# Nanobody variants against a bacterial solute-binding protein

The target was a family 3 extracellular solute-binding protein from Chitinibacteraceae.

Target sequence: MRKARGWLLNLVLTALMLVHSAAGAATHSAPNQVLIGAEDDWYPYSGRIDGVARGMAEDIVQAAFAAVGVQAQFVSLPYARCIRMVRAGELVGCFDTSRTALNEADYLWPQHPLFNSRALIFARASRTTVRHDLGVADLIGKRVAITNGYEYGTEFDSNQDIRKEVTSQSIMGLRMLLLGRVDYALAFEKVAQSLLRTNPEELGGKVEPVGLAAETSLYCVFSRSHPDSVFFLQKFNDGMSRIIASGEYKTIEARWK

Starting nanobody, numbered sequentially along its chain: QVQLQESGGGLVQAGGSLRLSCTTSGFTSSLRTISWFRQAPGEEREFVGAIIIDFDMTDYADSVKGRFTISRDNAKNTFYLQMNSLKTEDTAVYYCAAARFILSMIYRPEYFAYWGQGTQVTVSS

Computed backbone of the complex, before any changes:
Amino acid sequence: MRKARGWLLNLVLTALMLVHSAAGAATHSAPNQVLIGAEDDWYPYSGRIDGVARGMAEDIVQAAFAAVGVQAQFVSLPYARCIRMVRAGELVGCFDTSRTALNEADYLWPQHPLFNSRALIFARASRTTVRHDLGVADLIGKRVAITNGYEYGTEFDSNQDIRKEVTSQSIMGLRMLLLGRVDYALAFEKVAQSLLRTNPEELGGKVEPVGLAAETSLYCVFSRSHPDSVFFLQKFNDGMSRIIASGEYKTIEARWK
Amino acid sequence: QVQLQESGGGLVQAGGSLRLSCTTSGFTSSLRTISWFRQAPGEEREFVGAIIIDFDMTDYADSVKGRFTISRDNAKNTFYLQMNSLKTEDTAVYYCAAARFILSMIYRPEYFAYWGQGTQVTVSS
Repeated sequence: MRKARGWLLNLVLTALMLVHSAAGAATHSAPNQVLIGAEDDWYPYSGRIDGVARGMAEDIVQAAFAAVGVQAQFVSLPYARCIRMVRAGELVGCFDTSRTALNEADYLWPQHPLFNSRALIFARASRTTVRHDLGVADLIGKRVAITNGYEYGTEFDSNQDIRKEVTSQSIMGLRMLLLGRVDYALAFEKVAQSLLRTNPEELGGKVEPVGLAAETSLYCVFSRSHPDSVFFLQKFNDGMSRIIASGEYKTIEARWK
Repeated sequence: QVQLQESGGGLVQAGGSLRLSCTTSGFTSSLRTISWFRQAPGEEREFVGAIIIDFDMTDYADSVKGRFTISRDNAKNTFYLQMNSLKTEDTAVYYCAAARFILSMIYRPEYFAYWGQGTQVTVSS
């Protein structure tokens, strides 16, 4: 009886210490706001439109955090700068990040992606083009324009036999294609569609999709070293689960289709 | 090595104003947040306000909001705390501190790697 009582007292003290530790974590004065980096040139997913961060990613991230009482604020940044700051622990989080074998260790990843997307292979339009089924292997030995810091799936990103020509923006890759400086350019499907629609004189009928580099899931990622990352990751996971369950996620997705 | 030096403290009557300065030196390109804290005798250090350097975004404790303003002079590597409408409860040693993080409204002293020596502010009635 004395040993069993001592063991029960130790369990109670351990449980109280665990509850106290959890209560201590829960006594983080619930900041009602979080500052998240937003990619500035990836419309309709995310972009700086009239000085404001707008897009499908912003709507999802804002709704997920709002479902748990947090107001997300956005700072528009070039994607490469945003992820560099997150990896350095300087910024708590960014979004529009694909998970690949090459970057899996760089971030804390939420349970749910924001959305899925397709990275397409573009060529100069040609009346003799008959293939629209090119893959990454068809890019070996070719000059391929890419956007600085973008992930295009493990197969493309790990291939060292593709001559990757880095540009600052997706539209610059398409321009290099038109100028004959590259053989192909990668661009994400809805982003390319938006660029073609908004630049019909420059691009219309002049570039065409000829294949697929990757299908990817895009995430809001959190820093492994920022002091607030674990707290906001947990809030974001709970928030995403709530907006999926309530149907708000589907409403947002339908708005941006 | 980053160093911070406060100045501008002193004695002032209630309702008066002071401007504190925080001059930064050393490897300052890594700094992301500059914050002011204060400590009254027998109390813990209290957050006063912060500036996120990359975006010029400021935040303030509720007790000083509307009375205190943070600004900077990049040419002098100096940050300012303008304190207006001072109250006797503002009497404290004021510290500037620097962090390598862009903080999301959680300004705990342990997040700040660099601290000044402090400057006394005394508000008399």

All structures and binding effects described here were computed, not measured in a laboratory.

## Design 1: Arg32→Lys

In the binder's CDR1, Arg32 lay against target Glu90 and formed a salt bridge with it. For Arg32→Lys, the model expected binding to rise, and this design became the running best. Lysine kept both interactions in a shifted pose, so the contacts alone did not explain the gain.

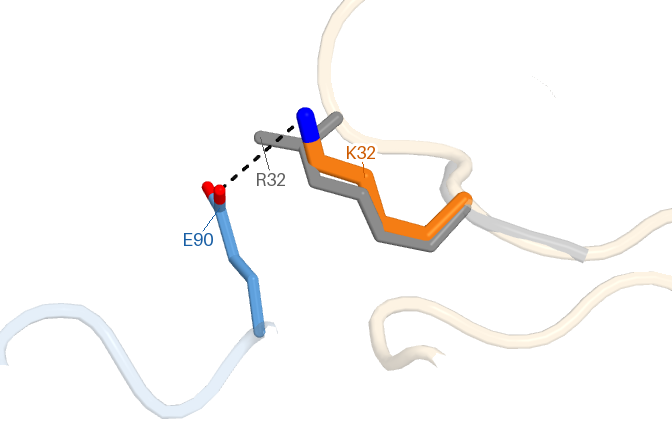
Arg32→Lys beside target Glu90, with the old side chain (gray) overlaid on the new pose, the new one in orange and the target in blue. Here and below, any dashes link polar atoms that lie close in one sampled model; the text counts only contacts that most of the models share.

## Design 2: Phe55→Tyr

Phe55 in CDR2 rested on target Val75, Leu77 and Met85. Judged against the running best, the Phe55→Tyr variant's predicted hold was far looser. The binder could not be placed reliably, perhaps because this hydrophobic patch accommodated the added hydroxyl poorly.

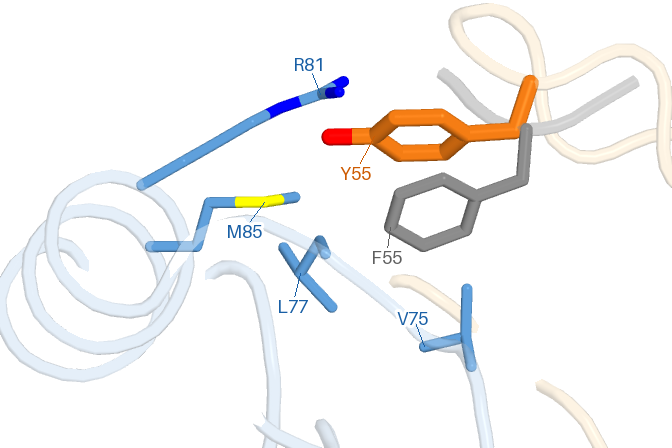
Phe55→Tyr overlaid on the earlier pose, with target Val75, Leu77, Arg81 and Met85.

## Design 3: Ile102→Asn

Ile102 in CDR3 touched target Glu90 and Leu91, while its backbone hydrogen-bonded to target His226 and the Glu90 backbone. Ile102→Asn yielded a binder predicted to grip far less firmly than the running best. No dependable pose emerged. A polar amide was probably a poor substitute for isoleucine's branched hydrocarbon.

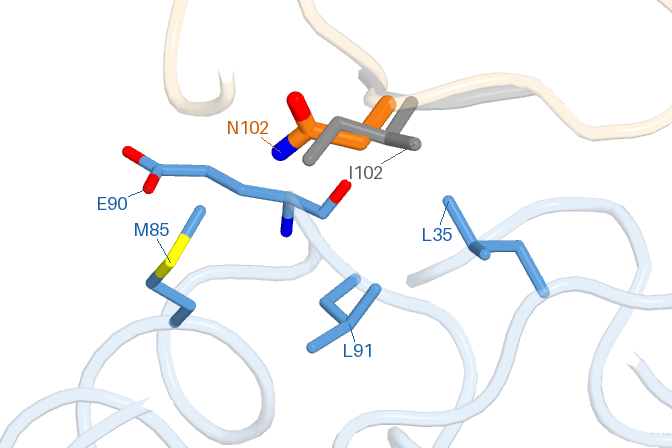
Ile102→Asn overlaid on the earlier pose, with target Leu35, Met85, Glu90 and Leu91.

## Design 4: Ile34→Met

Ile34 in CDR1 had no consistent contact with the target. For Ile34→Met, the computed binding verdict was neutral. Methionine made no lasting contact either, which likely explained the result, and the mutation was not kept.

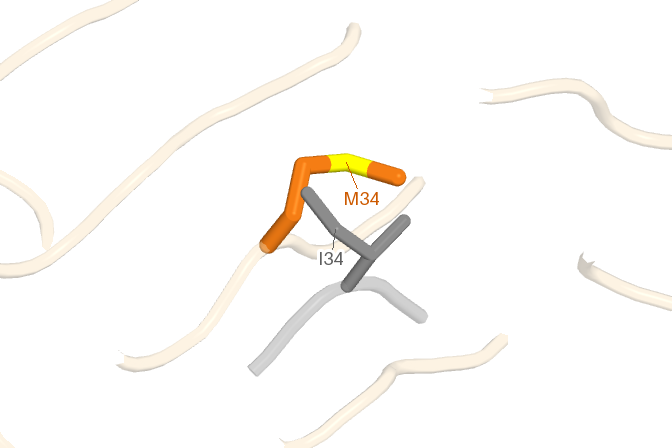
Ile34→Met, with no target residue near enough to draw.

## Design 5: Ser104→Pro, Arg108→Lys and Tyr114→Phe

In CDR3, Ser104 touched target Val34 and Phe232, Arg108 touched target His28, and Tyr114 had no regular partner. In the triple variant, predicted recognition of the target was poorer, so the running best stood. Pro104 met target Val34 and Leu35, Lys108 only grazed His28, and Phe114 remained unengaged. Reduced packing on Phe232 and His28 may have mattered, but no single mutation could be blamed.

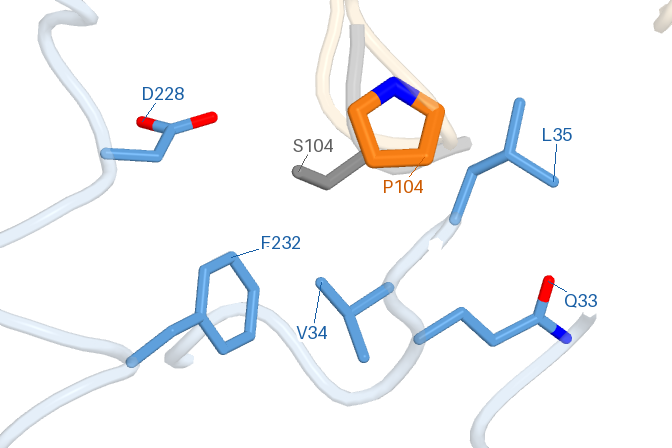
Ser104→Pro with target Gln33, Val34, Leu35, Asp228 and Phe232.

## Design 6: Arg100→Lys, Phe101→Asn and Met105→Glu

Also in CDR3, Arg100 brushed target Glu90, Phe101 lay on target His226 and Pro227, and Met105 touched target Gln33. The affinity prediction for this combination was a steep decline from the running best. The pose was too uncertain to read. Making two hydrophobic contact residues polar plausibly cost packing, though their effects could not be separated.

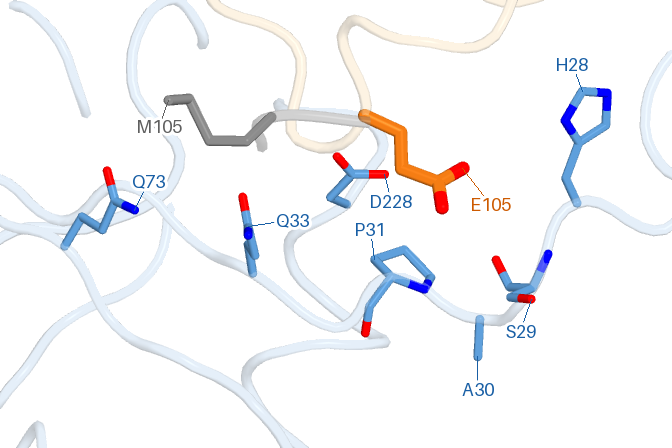
Met105→Glu overlaid on the earlier pose, with target residues including Pro31, Gln33 and Asp228.

## Design 7: Ala113→Asp

Ala113 in CDR3 made no persistent target contact. For Ala113→Asp, the model expected binding to hold, and the running best stayed in place. Aspartate found no partner either. As the pose moved, binder Ser104 left target Phe232, suggesting that this contact was dispensable.

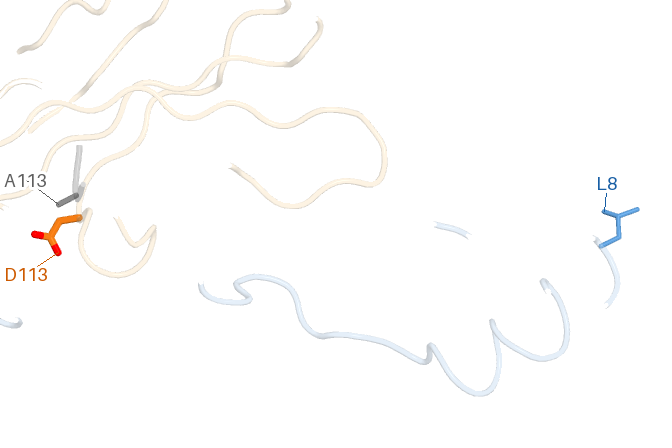
Ala113→Asp with target Leu8.

## Design 8: Ile52→Tyr, Phe55→Leu and Ala113→Leu

In CDR2, Ile52 skimmed target Leu35 and Phe55 covered target Val75, Leu77 and Met85, while CDR3's Ala113 lacked a steady contact. Against the running best, this variant's modelled hold was much looser. It had no trustworthy pose. Leucine may have underfilled the Phe55 patch, or the bulky Tyr52 may have crowded the interface.

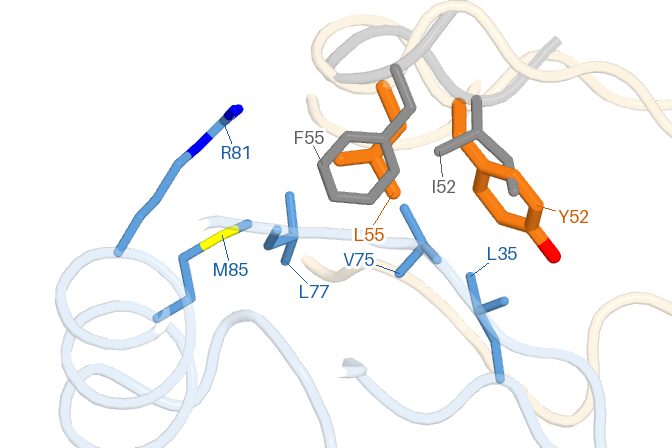
Phe55→Leu and Ile52→Tyr with target Leu35, Val75, Leu77, Arg81 and Met85.

## Design 9: Met57→Ile

Met57 in CDR2 leaned on target Leu35. Met57→Ile yielded a binder expected to grip about as firmly as the running best, and it was not carried forward. Isoleucine also reached Leu35, so either hydrophobic side chain seemed adequate.

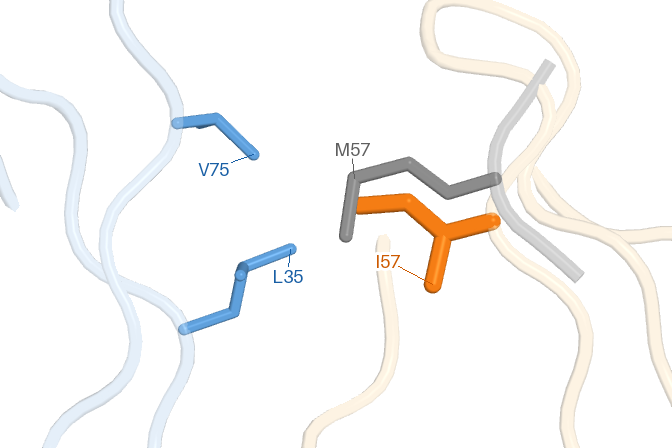
Met57→Ile with target Leu35 and Val75.

## Design 10: Arg100→Lys, Phe101→Asn and Ile106→Pro

In CDR3, Arg100 grazed target Glu90, Phe101 rested on target His226 and Pro227, and Ile106 touched target Pro31. For these mutations together, the predicted binding verdict was favorable, and they joined Lys32 in the new running best.

Asn101 kept phenylalanine's partners and added a hydrogen bond to the backbone of target Gly89. Lys100 and Pro106 had no stable contacts, and binder Tyr111 lost a hydrogen bond to target Asp228. Proline may have stiffened the loop usefully, but this design could not show which mutation helped.

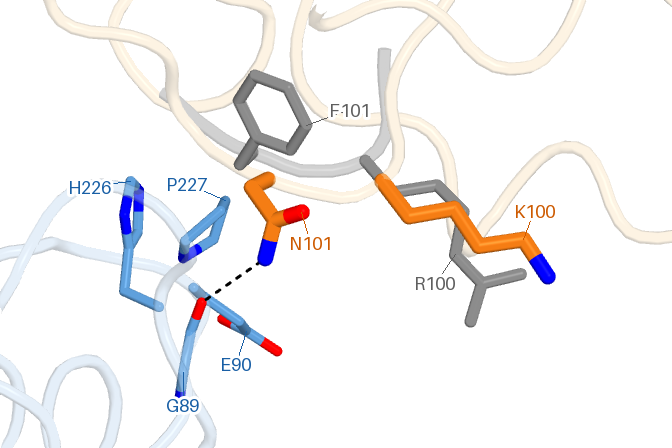
Phe101→Asn and Arg100→Lys with target Gly89, Glu90, His226 and Pro227.

## Design 11: Asn101→Phe

This mutation restored phenylalanine where Asn101 had contacted target Gly89, His226 and Pro227. In the Asn101→Phe variant, predicted recognition was better, making it the running best.

Phe101 gave up the Gly89 hydrogen bond but still lay on His226 and Pro227, whose rings probably suited an aromatic neighbor. Binder Tyr111 regained its bond to target Asp228, while binder Ser104 left target Val34, and both Ser104 and Met105 left target Phe232. Design 10's gain therefore seemed to come from Lys100, Pro106 or both, despite the asparagine.

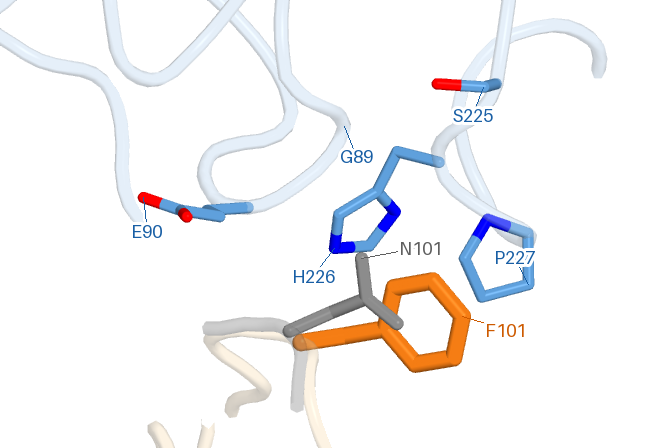
Asn101→Phe, with the old binder overlaid on the new pose, near target Gly89, His226 and Pro227.

## Design 12: Phe55→Tyr

In the updated running best, CDR2's Phe55 still sat on target Val75, Leu77 and Met85. The affinity prediction for Phe55→Tyr was a large decline. Tyrosine kept Val75 and Leu77 but lost Met85, and binder Asp54 lost both its Met85 contact and its salt bridge to target Arg81. As in design 2, the hydroxyl was the likely problem, here apparently dislodging a neighbor too.

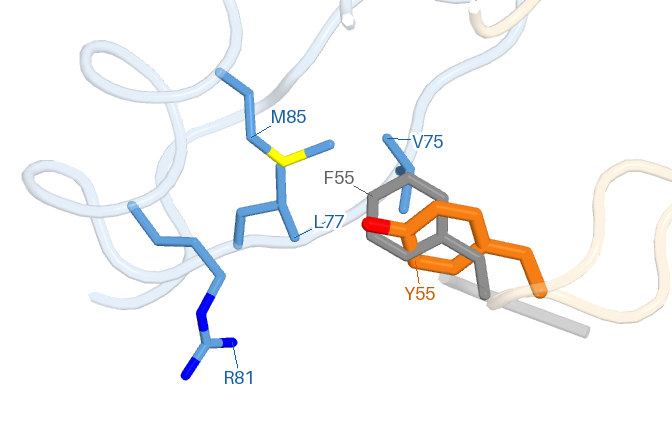
Phe55→Tyr with target Val75, Leu77, Arg81 and Met85.

## Design 13: Ile102→Asn, Leu103→His and Arg108→Lys

In CDR3, Ile102 nestled against target Glu90 and Leu91, Leu103 lightly touched target His226 and Asp228, and Arg108 hydrogen-bonded to the backbone of target Ser29. For this combination, the model expected binding to fall sharply, leaving the running best unchanged.

Asn102 retained the position's backbone bonds and added a bond to Glu90, but lost Leu91. His103 hydrogen-bonded to Asp228, and Lys108 kept Ser29 while reaching target His28. Binder Asp54 lost its salt bridge and approached the like-charged Glu90, and binder Tyr111 lost its Asp228 bond. The new hydrogen bonds apparently could not offset these losses, and design 3 made Asn102 the main suspect.

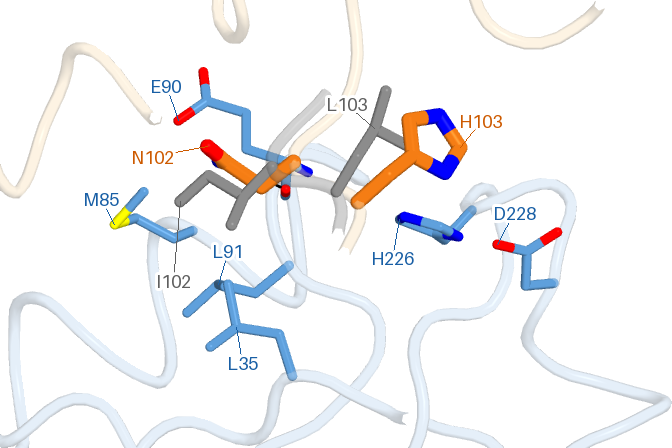
Ile102→Asn and Leu103→His with target residues including Glu90, Leu91, His226 and Asp228.

## Design 14: Met105→Glu

Met105 in CDR3 lay along target Gln33. Judged against the running best, the Met105→Glu variant's computed hold was far looser. Glutamate only brushed target Pro31, Asn32 and Gln33, probably because a carboxylate favors water over close packing. This mutation may also have contributed to design 6's decline.

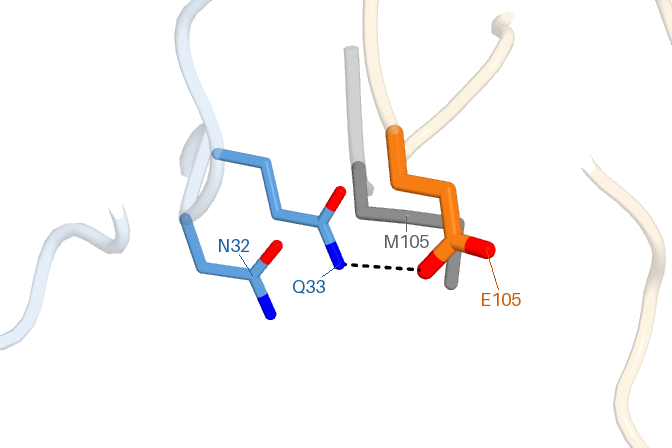
Met105→Glu with target Asn32 and Gln33.

## What this target wanted from a binder

Design 11 was the overall best, carrying Arg32→Lys, Arg100→Lys and Ile106→Pro. It was predicted to bind far better than the start, through a confidently modelled interface.

Final sequence: QVQLQESGGGLVQAGGSLRLSCTTSGFTSSLKTISWFRQAPGEEREFVGAIIIDFDMTDYADSVKGRFTISRDNAKNTFYLQMNSLKTEDTAVYYCAAAKFILSMPYRPEYFAYWGQGTQVTVSS

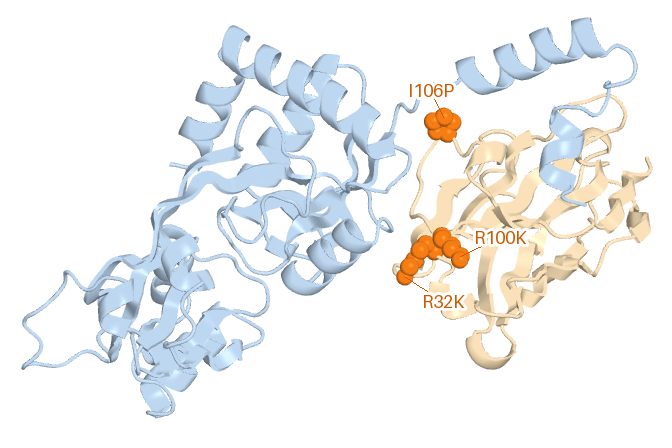
The final complex, with the target pale blue, the binder pale orange and side chains differing from the start as orange spheres.

The predictions favored nonpolar side chains at the binder's main contacts: Phe55 on target Val75, Leu77 and Met85, Phe101 on target His226 and Pro227, Ile102 on target Glu90 and Leu91, and Met105 on target Gln33. Around these, binder Lys32 and Asp54 formed salt bridges with target Glu90 and Arg81, respectively, and binder Tyr111 hydrogen-bonded to target Asp228. Binder Lys100 and Pro106 were favored as a pair, while the single mutations at binder positions 34, 57 and 113 made little difference.

The predictions argued against tyrosine at binder position 55, asparagine at 101 or 102, and glutamate at 105. Overall, they favored preserving hydrophobic packing over trading it for extra hydrogen bonds.